# Fitting a minibinder to an aromatic site on a DUF4440 protein

This site on the DUF4440 domain-containing protein from Lichenibacterium mixes aromatic rings and methionines with charged and polar groups. A binder has to cover the greasy surface without stranding polar atoms that would otherwise bond to water. The candidate is an 87-residue minibinder, and a script chooses the replacements, applying each set to the running best. All structures and binding outcomes here are computational predictions, and none comes from an assay.

Target sequence: MRHAIAIPILVALSGAAGATPAQRDAHMDDYLAIWSRNGAITPAIVSRLYARRVDYYGHAMSAEAVYRDKLAFTRAWPVRRYAAVPGTVTNDCGAGADRCRVTALMRWSRADGAGHSASGTNSVRLDLARQDGALKIVRESGAPASGRR

Starting binder: METIEGEYVVGKLVRVEAEDQVVSIRVNEDGSAEASARPKDADESEEVNLNDSPFAAIRRIKLTDDYVDYEVFLPGLTFRVRLRRKR

Here is the predicted structure of the unmutated complex.
């Protein structure tokens, strides 16, 4: 596909009113695909997605710290796939919004290539706020649907 | 990288602490681990299963007759655990 410059997920998620369900799902799909590909995890991508200060799964972190965490995880778990469950994407980002939220159920798998693997379904939630003229992630969270595990 | 040391008995739960997290690990006879993590000040309902999470994980990096080494991945915190076997 000729989307050589990855549409910043935050920009796409803040798309204009009237976006179709398929367009909203494609934006979440693009976000999850970034984490499914090893070559996409760069300082530039992370700084475009994340605010300078982020609540990252309950930990106060800089965008650079998030980058290093994501990079370390992807190096340890080089086989990963993350995909939204169809029909579960929500996106309340409107034109001009200063804060909004995107959520999905995510089907996931990970493997290290040495016999360790796991898979399942989990929620993912991105809380966004405007910084430097763009909506950026200020909180990333997710949990098993039940929390019992 | 930080390595946290402890002891284990096969089939018994071991708790280790790293920064603001408590990690509970049960080592099986074959050296595999069943593990979960929670913030120190949270109750058990907030535990994350490290064997069944997209953003957290545990994997074995070494097993000997005397000890097992694991690498633990939590959002924002990665560390190693060495557990010496105790009868």

At the start, the binder's loop around Pro54 and Phe55 lies against target Tyr57, Met106 and Trp108. Two binder strands face the target's Ala76 and Trp77, and the loop holding binder Pro75 and Gly76 reaches target Tyr56 and Asp69. Every replacement is in the binder.

## Design 1: Arg59Ile and Phe73Met

Both positions lie on strands. Arg59 forms a salt bridge with target Asp112, bonds to the backbone of target Ala76 and touches target Trp77 and His116. Binder Phe73 rests against the target's Phe73, Ala76 and Trp77.

Predicted affinity decreases sharply. Ile59 reaches only target Ala76, while Met73 adds target Ala72 but loses Trp77. Losing arginine's polar bonds and both tryptophan contacts probably contributes.

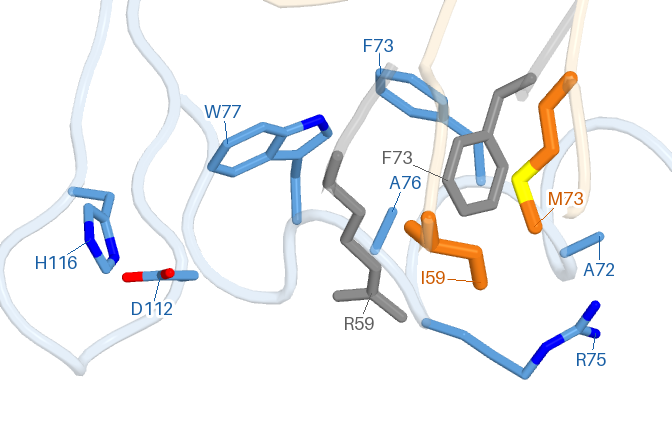
Arg59Ile and Phe73Met, with old side chains gray, new ones orange and target residues, including Ala76, Trp77 and Asp112, blue. The close-ups each come from a single predicted structure, whose polar contacts are dashed; the text counts only contacts that most of the models share.

## Design 2: Asp20Ala, Asn51Gln and Phe55Tyr

Among these loop residues, Phe55 sits against target Tyr57 and Met106. Asp20 grazes target His59, and Asn51 grazes target Arg110 and Ala118.

The predicted effect is negative. Tyr55 trades target Met106 for Tyr82, Ala20 has no stable contact, and Gln51 stays peripheral. The added hydroxyl may shift the ring away from the nonpolar methionine, though its effect is not isolated.

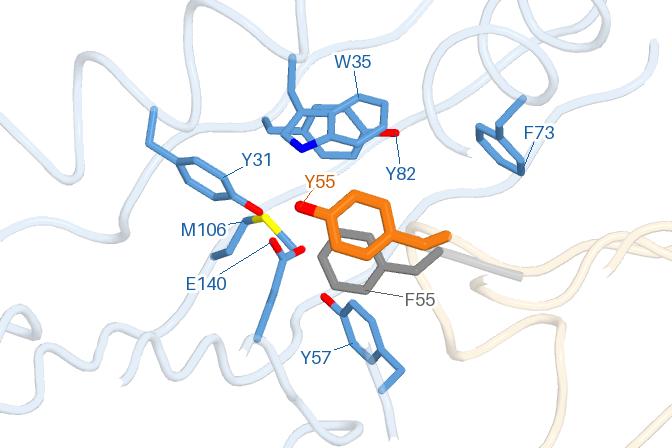
Phe55Tyr among target Tyr57, Tyr82 and Met106.

## Design 3: Glu47Gln and Phe55Leu

Loop residue Glu47 only brushes target Arg149, while Phe55 meets target Tyr57 and Met106.

Computed binding is essentially unchanged, and the starting design remains the running best. Gln47 stays marginal, and Leu55 touches target Trp35 and Tyr57. Position 55 may need a nonpolar side chain more than it needs a ring.

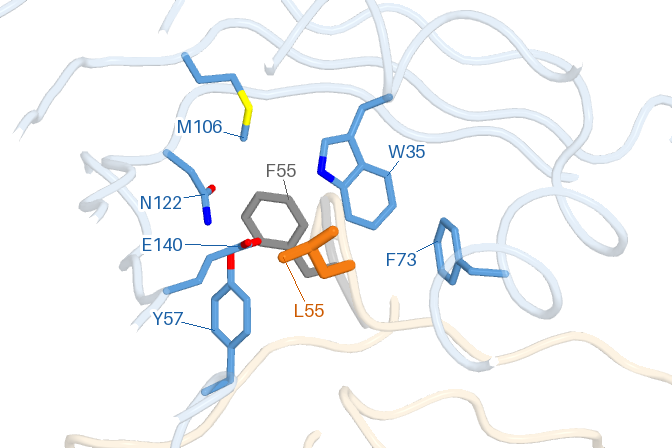
Phe55Leu among target Trp35, Tyr57 and Met106.

## Design 4: Glu47Gln and Ala57Ile

Glu47 lies at the fringe near target Arg149. Ala57, on a strand, sets its methyl group against target Trp77.

This design is far less likely to bind, by the model, and has no reliable placement on the target. Since Glu47Gln is tolerated in design 3, the likelier cause is that branched isoleucine crowds the tryptophan.

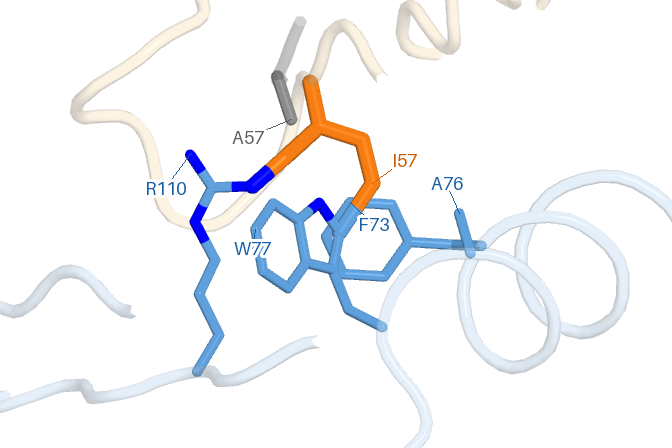
Ala57Ile near target Phe73, Trp77 and Arg110.

## Design 5: Asp20Asn and Leu50Asp

Asp20 makes faint contact with target His59, and loop residue Leu50 bonds through its backbone to target Arg110.

Computed binding goes down. Both contacts survive and binder Asp52 gains target Pro144, but binder Pro54 loses its bond to target Tyr82 and binder Arg59 leaves target Trp77. These indirect changes suggest that the binder settles differently.

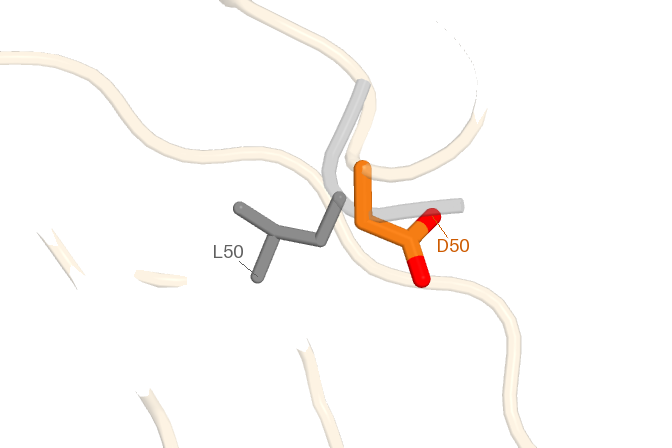
Leu50Asp, with no target residue close enough to be drawn.

## Design 6: Arg60Phe and Phe73Tyr

Strand residue Arg60 skims target His116, while binder Phe73 covers the target's Phe73, Ala76 and Trp77.

Predicted affinity holds level, so neither replacement is kept. Phe60 finds no lasting partner, and Tyr73 retains the old contacts while adding target Ala72. There appears to be room for a hydroxyl here.

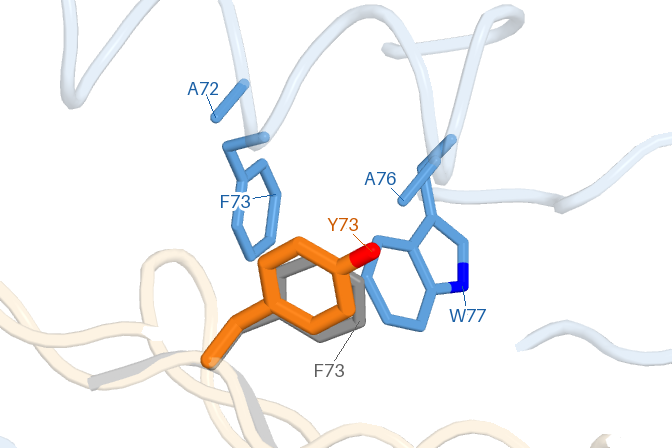
Phe73Tyr beside target Ala72, Phe73, Ala76 and Trp77.

## Design 7: Pro54Ile and Gly76Lys

Pro54 nestles among target Met106, Trp108 and Asn122, with its backbone bonded to target Tyr82. The backbone of Gly76 bonds to target Asp69.

The pair is expected to hurt greatly, and no dependable complex emerges. Proline's compact ring may be needed to shape its loop, but there are no contacts to help separate the two replacements.

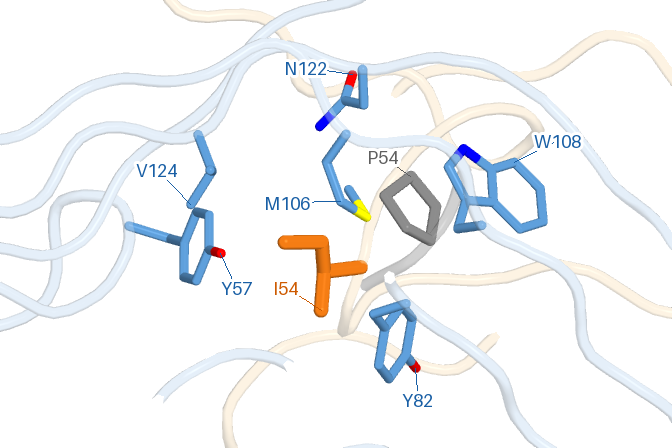
Pro54Ile among target Tyr82, Met106, Trp108 and Asn122.

## Design 8: Ser53Tyr and Gly76Arg

Both loop residues engage through backbone hydrogen bonds, Ser53 with target Arg110 and Gly76 with target Asp69.

Predicted affinity increases, and this becomes the running best. Both bonds persist, while Tyr53 covers target Ala143 and Pro144 and Arg76 lies along target His59 and Met61. Binder Asn51, Asp52 and Arg60 gain hydrogen bonds to target Arg110, Asn122 and His116, respectively, although binder Leu50 and Pro54 lose their backbone bonds. The larger side chains plausibly help by covering unused surface, but neither can be credited alone.

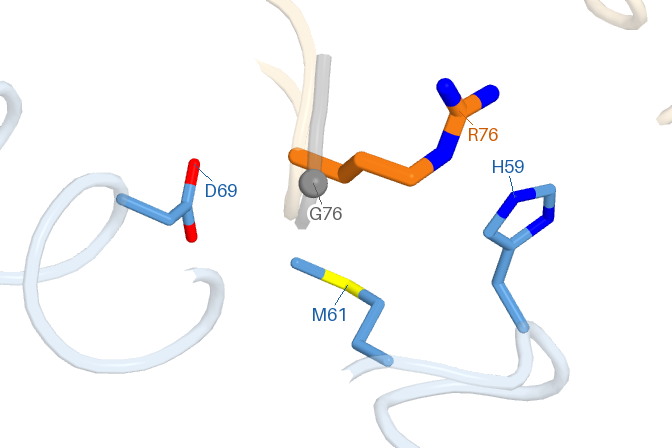
Gly76Arg beside target His59, Met61 and Asp69.

## Design 9: Pro54Gln, Arg59Gln and Phe73Gly

Pro54 contacts target Tyr82, Met106, Trp108 and Asn122. Arg59 pairs with target Asp112 and bonds to target Ala76, and binder Phe73 lies on the patch around target Trp77.

Computed binding goes down steeply, leaving no trustworthy bound arrangement. Removing two rings and a charge together probably strips away too much of the interface.

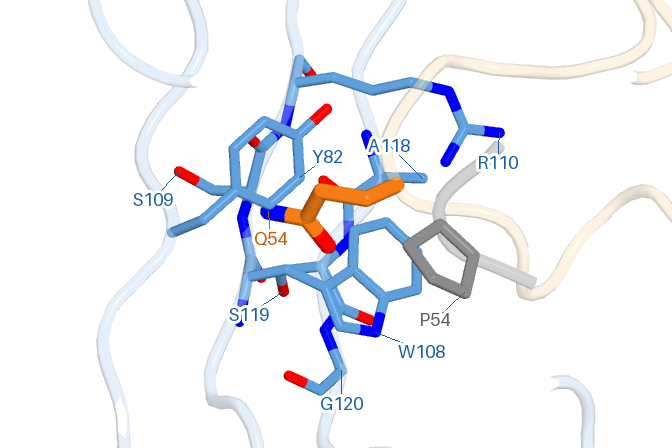
Pro54Gln, laid onto the earlier design's pose, near target Tyr82, Trp108 and Arg110.

## Design 10: Phe73Asn and Leu77Ile

Binder Phe73 leans on the target's Phe73, Ala76 and Trp77. Leu77, on the next strand, just reaches target Asp69.

The predicted effect is positive, and both replacements join the running best. Asn73 still touches target Phe73 and now hydrogen-bonds to target Trp77, while Ile77 remains marginal. The backbones of binder Leu50 and Pro54 bond to target Arg110 and binder Asn51 meets target Ala118, though binder Arg59 loses its bond to target Ala76. A directed polar bond may make up for the lost ring, but Ile77 could also contribute.

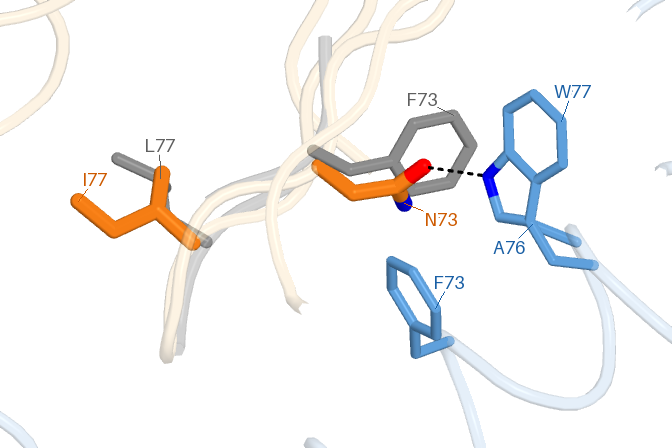
Phe73Asn and Leu77Ile with target Phe73, Ala76 and Trp77.

## Design 11: Tyr53Glu and Ile77Leu

In the running best, Tyr53 covers target Ala143 and Pro144 and bonds to target Arg110 and the backbone of target Gly142. Ile77 grazes target Asp69.

This pair is expected to hurt. Glu53 keeps only the backbone bond to target Arg110, and Leu77 stays marginal. Binder Asn51 and Pro54 lose their bonds to that arginine, and Asn51 also leaves target Ala118. In this setting, tyrosine may help hold the loop in place.

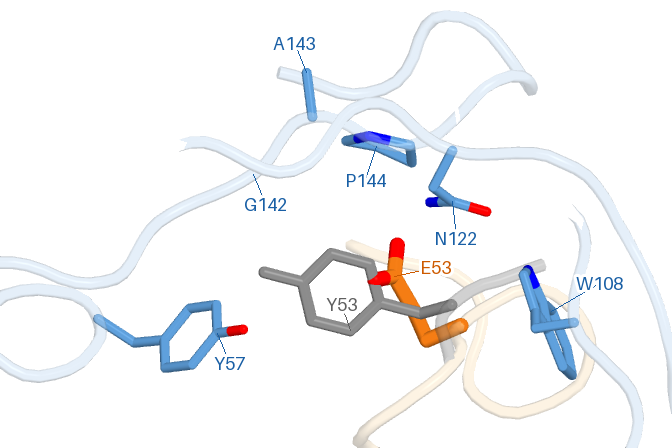
Tyr53Glu near target Gly142, Ala143 and Pro144.

## Design 12: Asn51Asp and Ile77Leu

Asn51 hydrogen-bonds to target Arg110 and touches target Ala118, whereas Ile77 hardly reaches target Asp69.

The predicted effect is strongly negative. Asp51 makes only glancing contacts, although Leu77 gains a backbone bond to target Asp69. Aspartate lacks asparagine's side-chain hydrogen-bond donor and costs more to remove from water, which may matter here. A nearby arginine does not guarantee a salt bridge.

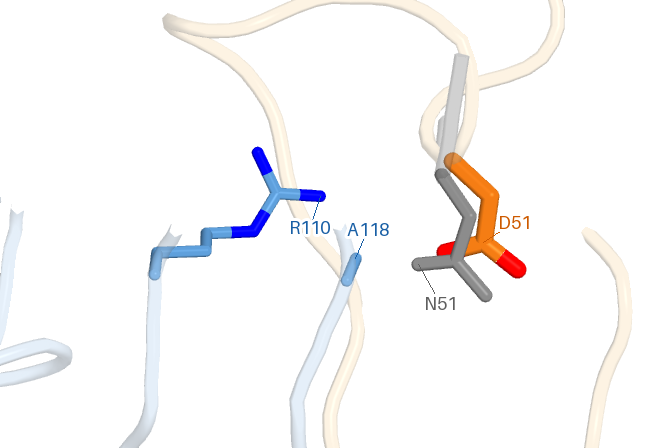
Asn51Asp beside target Arg110 and Ala118.

## Design 13: Val48Arg and Tyr53Glu

Loop residue Val48 brushes target Pro144, and Tyr53 engages target Arg110 and the stretch from Gly142 to Pro144.

The design is less likely to bind, by the model. Arg48 has no stable partner, and Glu53 retains just its backbone bond. Binder Asn51 and Pro54 lose the same contacts as in design 11, suggesting that the shared Tyr53Glu loosens this version of the loop.

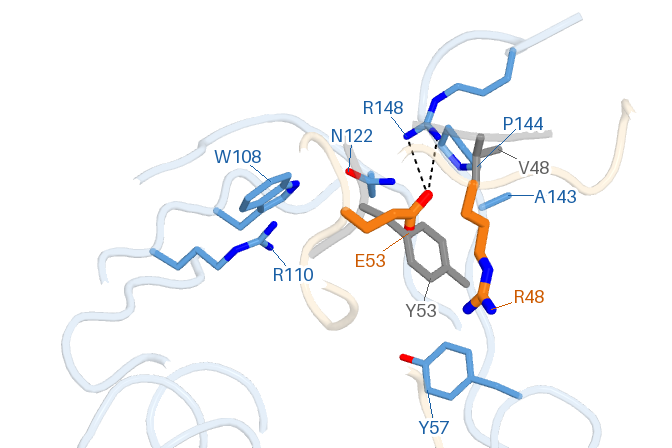
Tyr53Glu and Val48Arg with target Arg110, Ala143, Pro144 and Arg148.

## Design 14: Asp20Glu and Asp52Glu

Both loop aspartates make light contact, Asp20 with target His59 and Asp52 with target Trp108, Asn122 and Pro144.

Predicted affinity decreases greatly. Glu20 loses its faint contact, Glu52 keeps the same neighbours, and binder Asn51 slips off target Ala118. These small changes do not explain so large a loss.

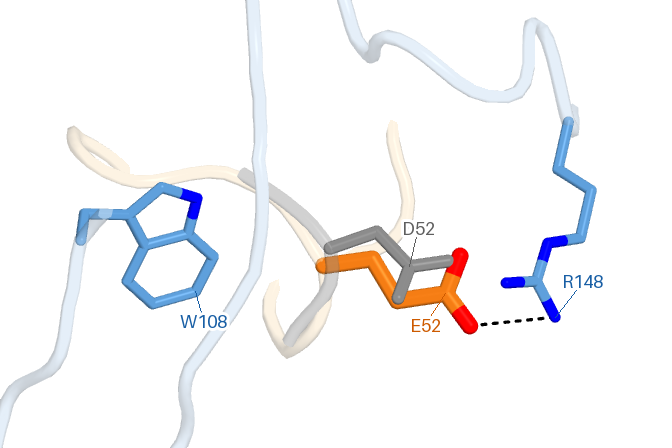
Asp52Glu near target Trp108 and Arg148.

## Design 15: Ala57Pro, Ile58Val and Arg59Gln

Along one strand, Ala57 touches target Trp77 and Arg110, and Ile58 skims that tryptophan. Arg59 spans target Ala76, Trp77 and His116 and pairs with target Asp112.

By the model, binding becomes much less likely, and the complex cannot be placed with confidence. Proline removes a backbone hydrogen-bond donor and may distort the strand, while glutamine lacks arginine's charge and reach.

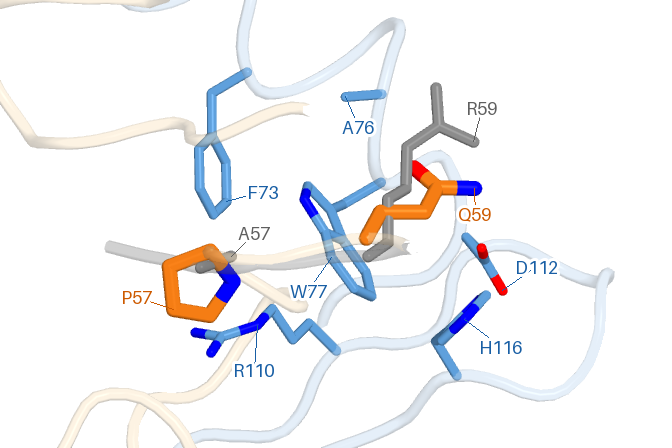
Arg59Gln and Ala57Pro, laid onto the earlier design's pose, near target Trp77, Arg110 and Asp112.

## Design 16: Tyr53Glu, Ala57Gly and Arg76Pro

Tyr53 engages target Arg110 and Gly142 to Pro144, and Ala57 touches target Trp77 and Arg110. Arg76 lies across target Tyr56, His59 and Met61, with hydrogen bonds to target His59 and Asp69.

Computed binding goes up, and all three enter the running best. Glu53 keeps its backbone bond and contact with target Ala143, Gly57 only grazes its former partners, and Pro76 covers arginine's patch without the hydrogen bonds. Binder Pro54 regains its bond to target Tyr82 and binder Leu74 reaches target Pro144, while binder Asn51 and Pro54 lose their bonds to target Arg110.

Tyr53Glu accompanies predicted losses in designs 11 and 13, so its partners here probably offset or alter its effect. Glycine may let the binder settle differently, and proline may stiffen its loop, but neither is tested alone.

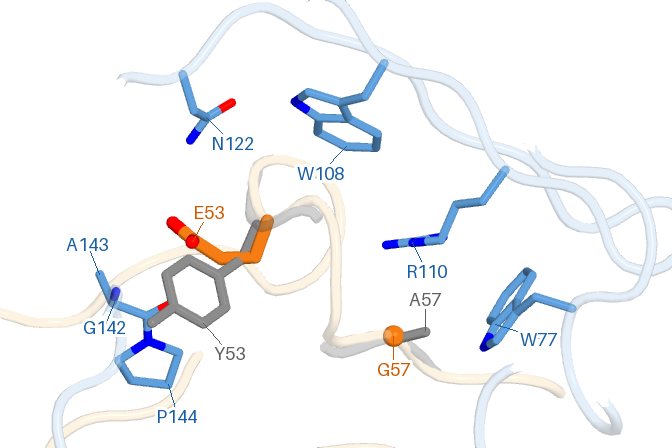
Tyr53Glu and Ala57Gly with target Trp77, Arg110, Ala143 and Pro144.

## Design 17: Ala37Phe and Asn51Phe

Strand residue Ala37 sits against target Pro144, and Asn51 against target Ala118.

These replacements are expected to hurt badly. Phe37 merely brushes target Ser146, while Phe51 moves to target Trp77 and bonds through its backbone to target Arg110. Some contacts form elsewhere, but binder Val48, Asp52 and Glu53 lose contacts with target Pro144, Asn122 and Ala143, respectively. The bulky rings may pry the binder away from that edge of the site.

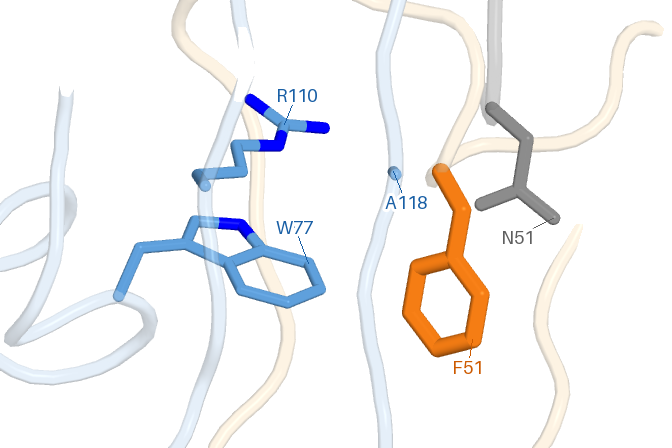
Asn51Phe among target Trp77, Arg110 and Ala118.

## Design 18: Glu19Gln, Arg59Tyr and Pro75Tyr

Loop residue Glu19 has no regular partner. Arg59 contacts target Ala76, Trp77, Asp112 and His116, and Pro75 rests on target Tyr56 and Tyr57.

The predicted effect is large and negative, with no convincing bound structure. The tyrosines may fit poorly where a flexible arginine and a compact proline sat, though their separate effects are unknown.

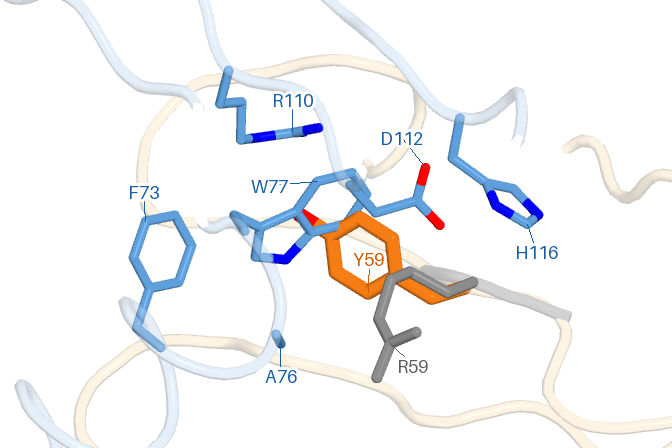
Arg59Tyr, laid onto the earlier design's pose, near target Ala76, Trp77, Asp112 and His116.

## The resulting binder

Design 16 is the best overall, with predicted binding far above that of the start. It carries Ser53Glu, Ala57Gly, Phe73Asn, Gly76Pro and Leu77Ile, and its interface is modelled with confidence.

Final binder: METIEGEYVVGKLVRVEAEDQVVSIRVNEDGSAEASARPKDADESEEVNLNDEPFAGIRRIKLTDDYVDYEVNLPPITFRVRLRRKR

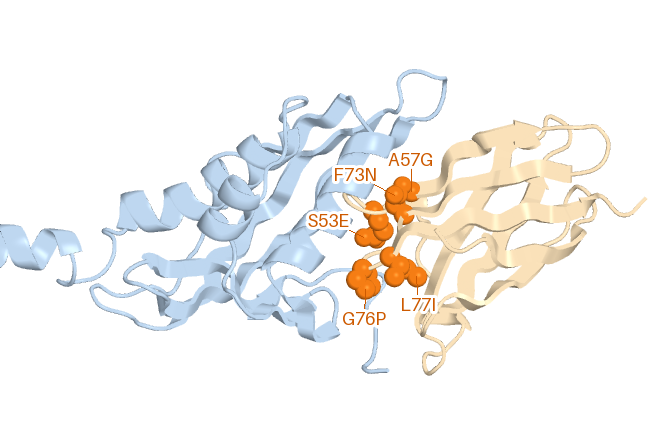
The whole final complex, with the target pale blue, the binder pale orange and side chains that differ from the start as orange spheres.

## What this target wants from a binder

The predictions favor a binder loop at positions 50 to 56 whose backbone bonds to target Tyr82, Arg110 and Asn122. Within it, they favor Pro54 against target Met106 and Trp108, with nonpolar phenylalanine or leucine at 55. Asn51 and Asp52 are worth keeping, since even conservative replacements there accompany large predicted losses. Position 53 depends on context: tyrosine and glutamate each appear in an improved design, in both cases touching target Ala143.

Around target Trp77, the predictions favor a small residue at binder position 57, the long, positive Arg59, and a residue at 73 that keeps contact with the tryptophan, whether through a ring or asparagine's hydrogen bond. On the target's Tyr56, Tyr57, His59 and Met61, they favor binder Pro75 followed by a residue that covers the surface, such as proline or arginine.

The choices to avoid are added bulk at binder positions 37, 51 and 57, proline at 57, aspartate at 50 or 51, and loss of Pro54 or Arg59. Every design changes several residues together, so each of these preferences is an inference from combined replacements.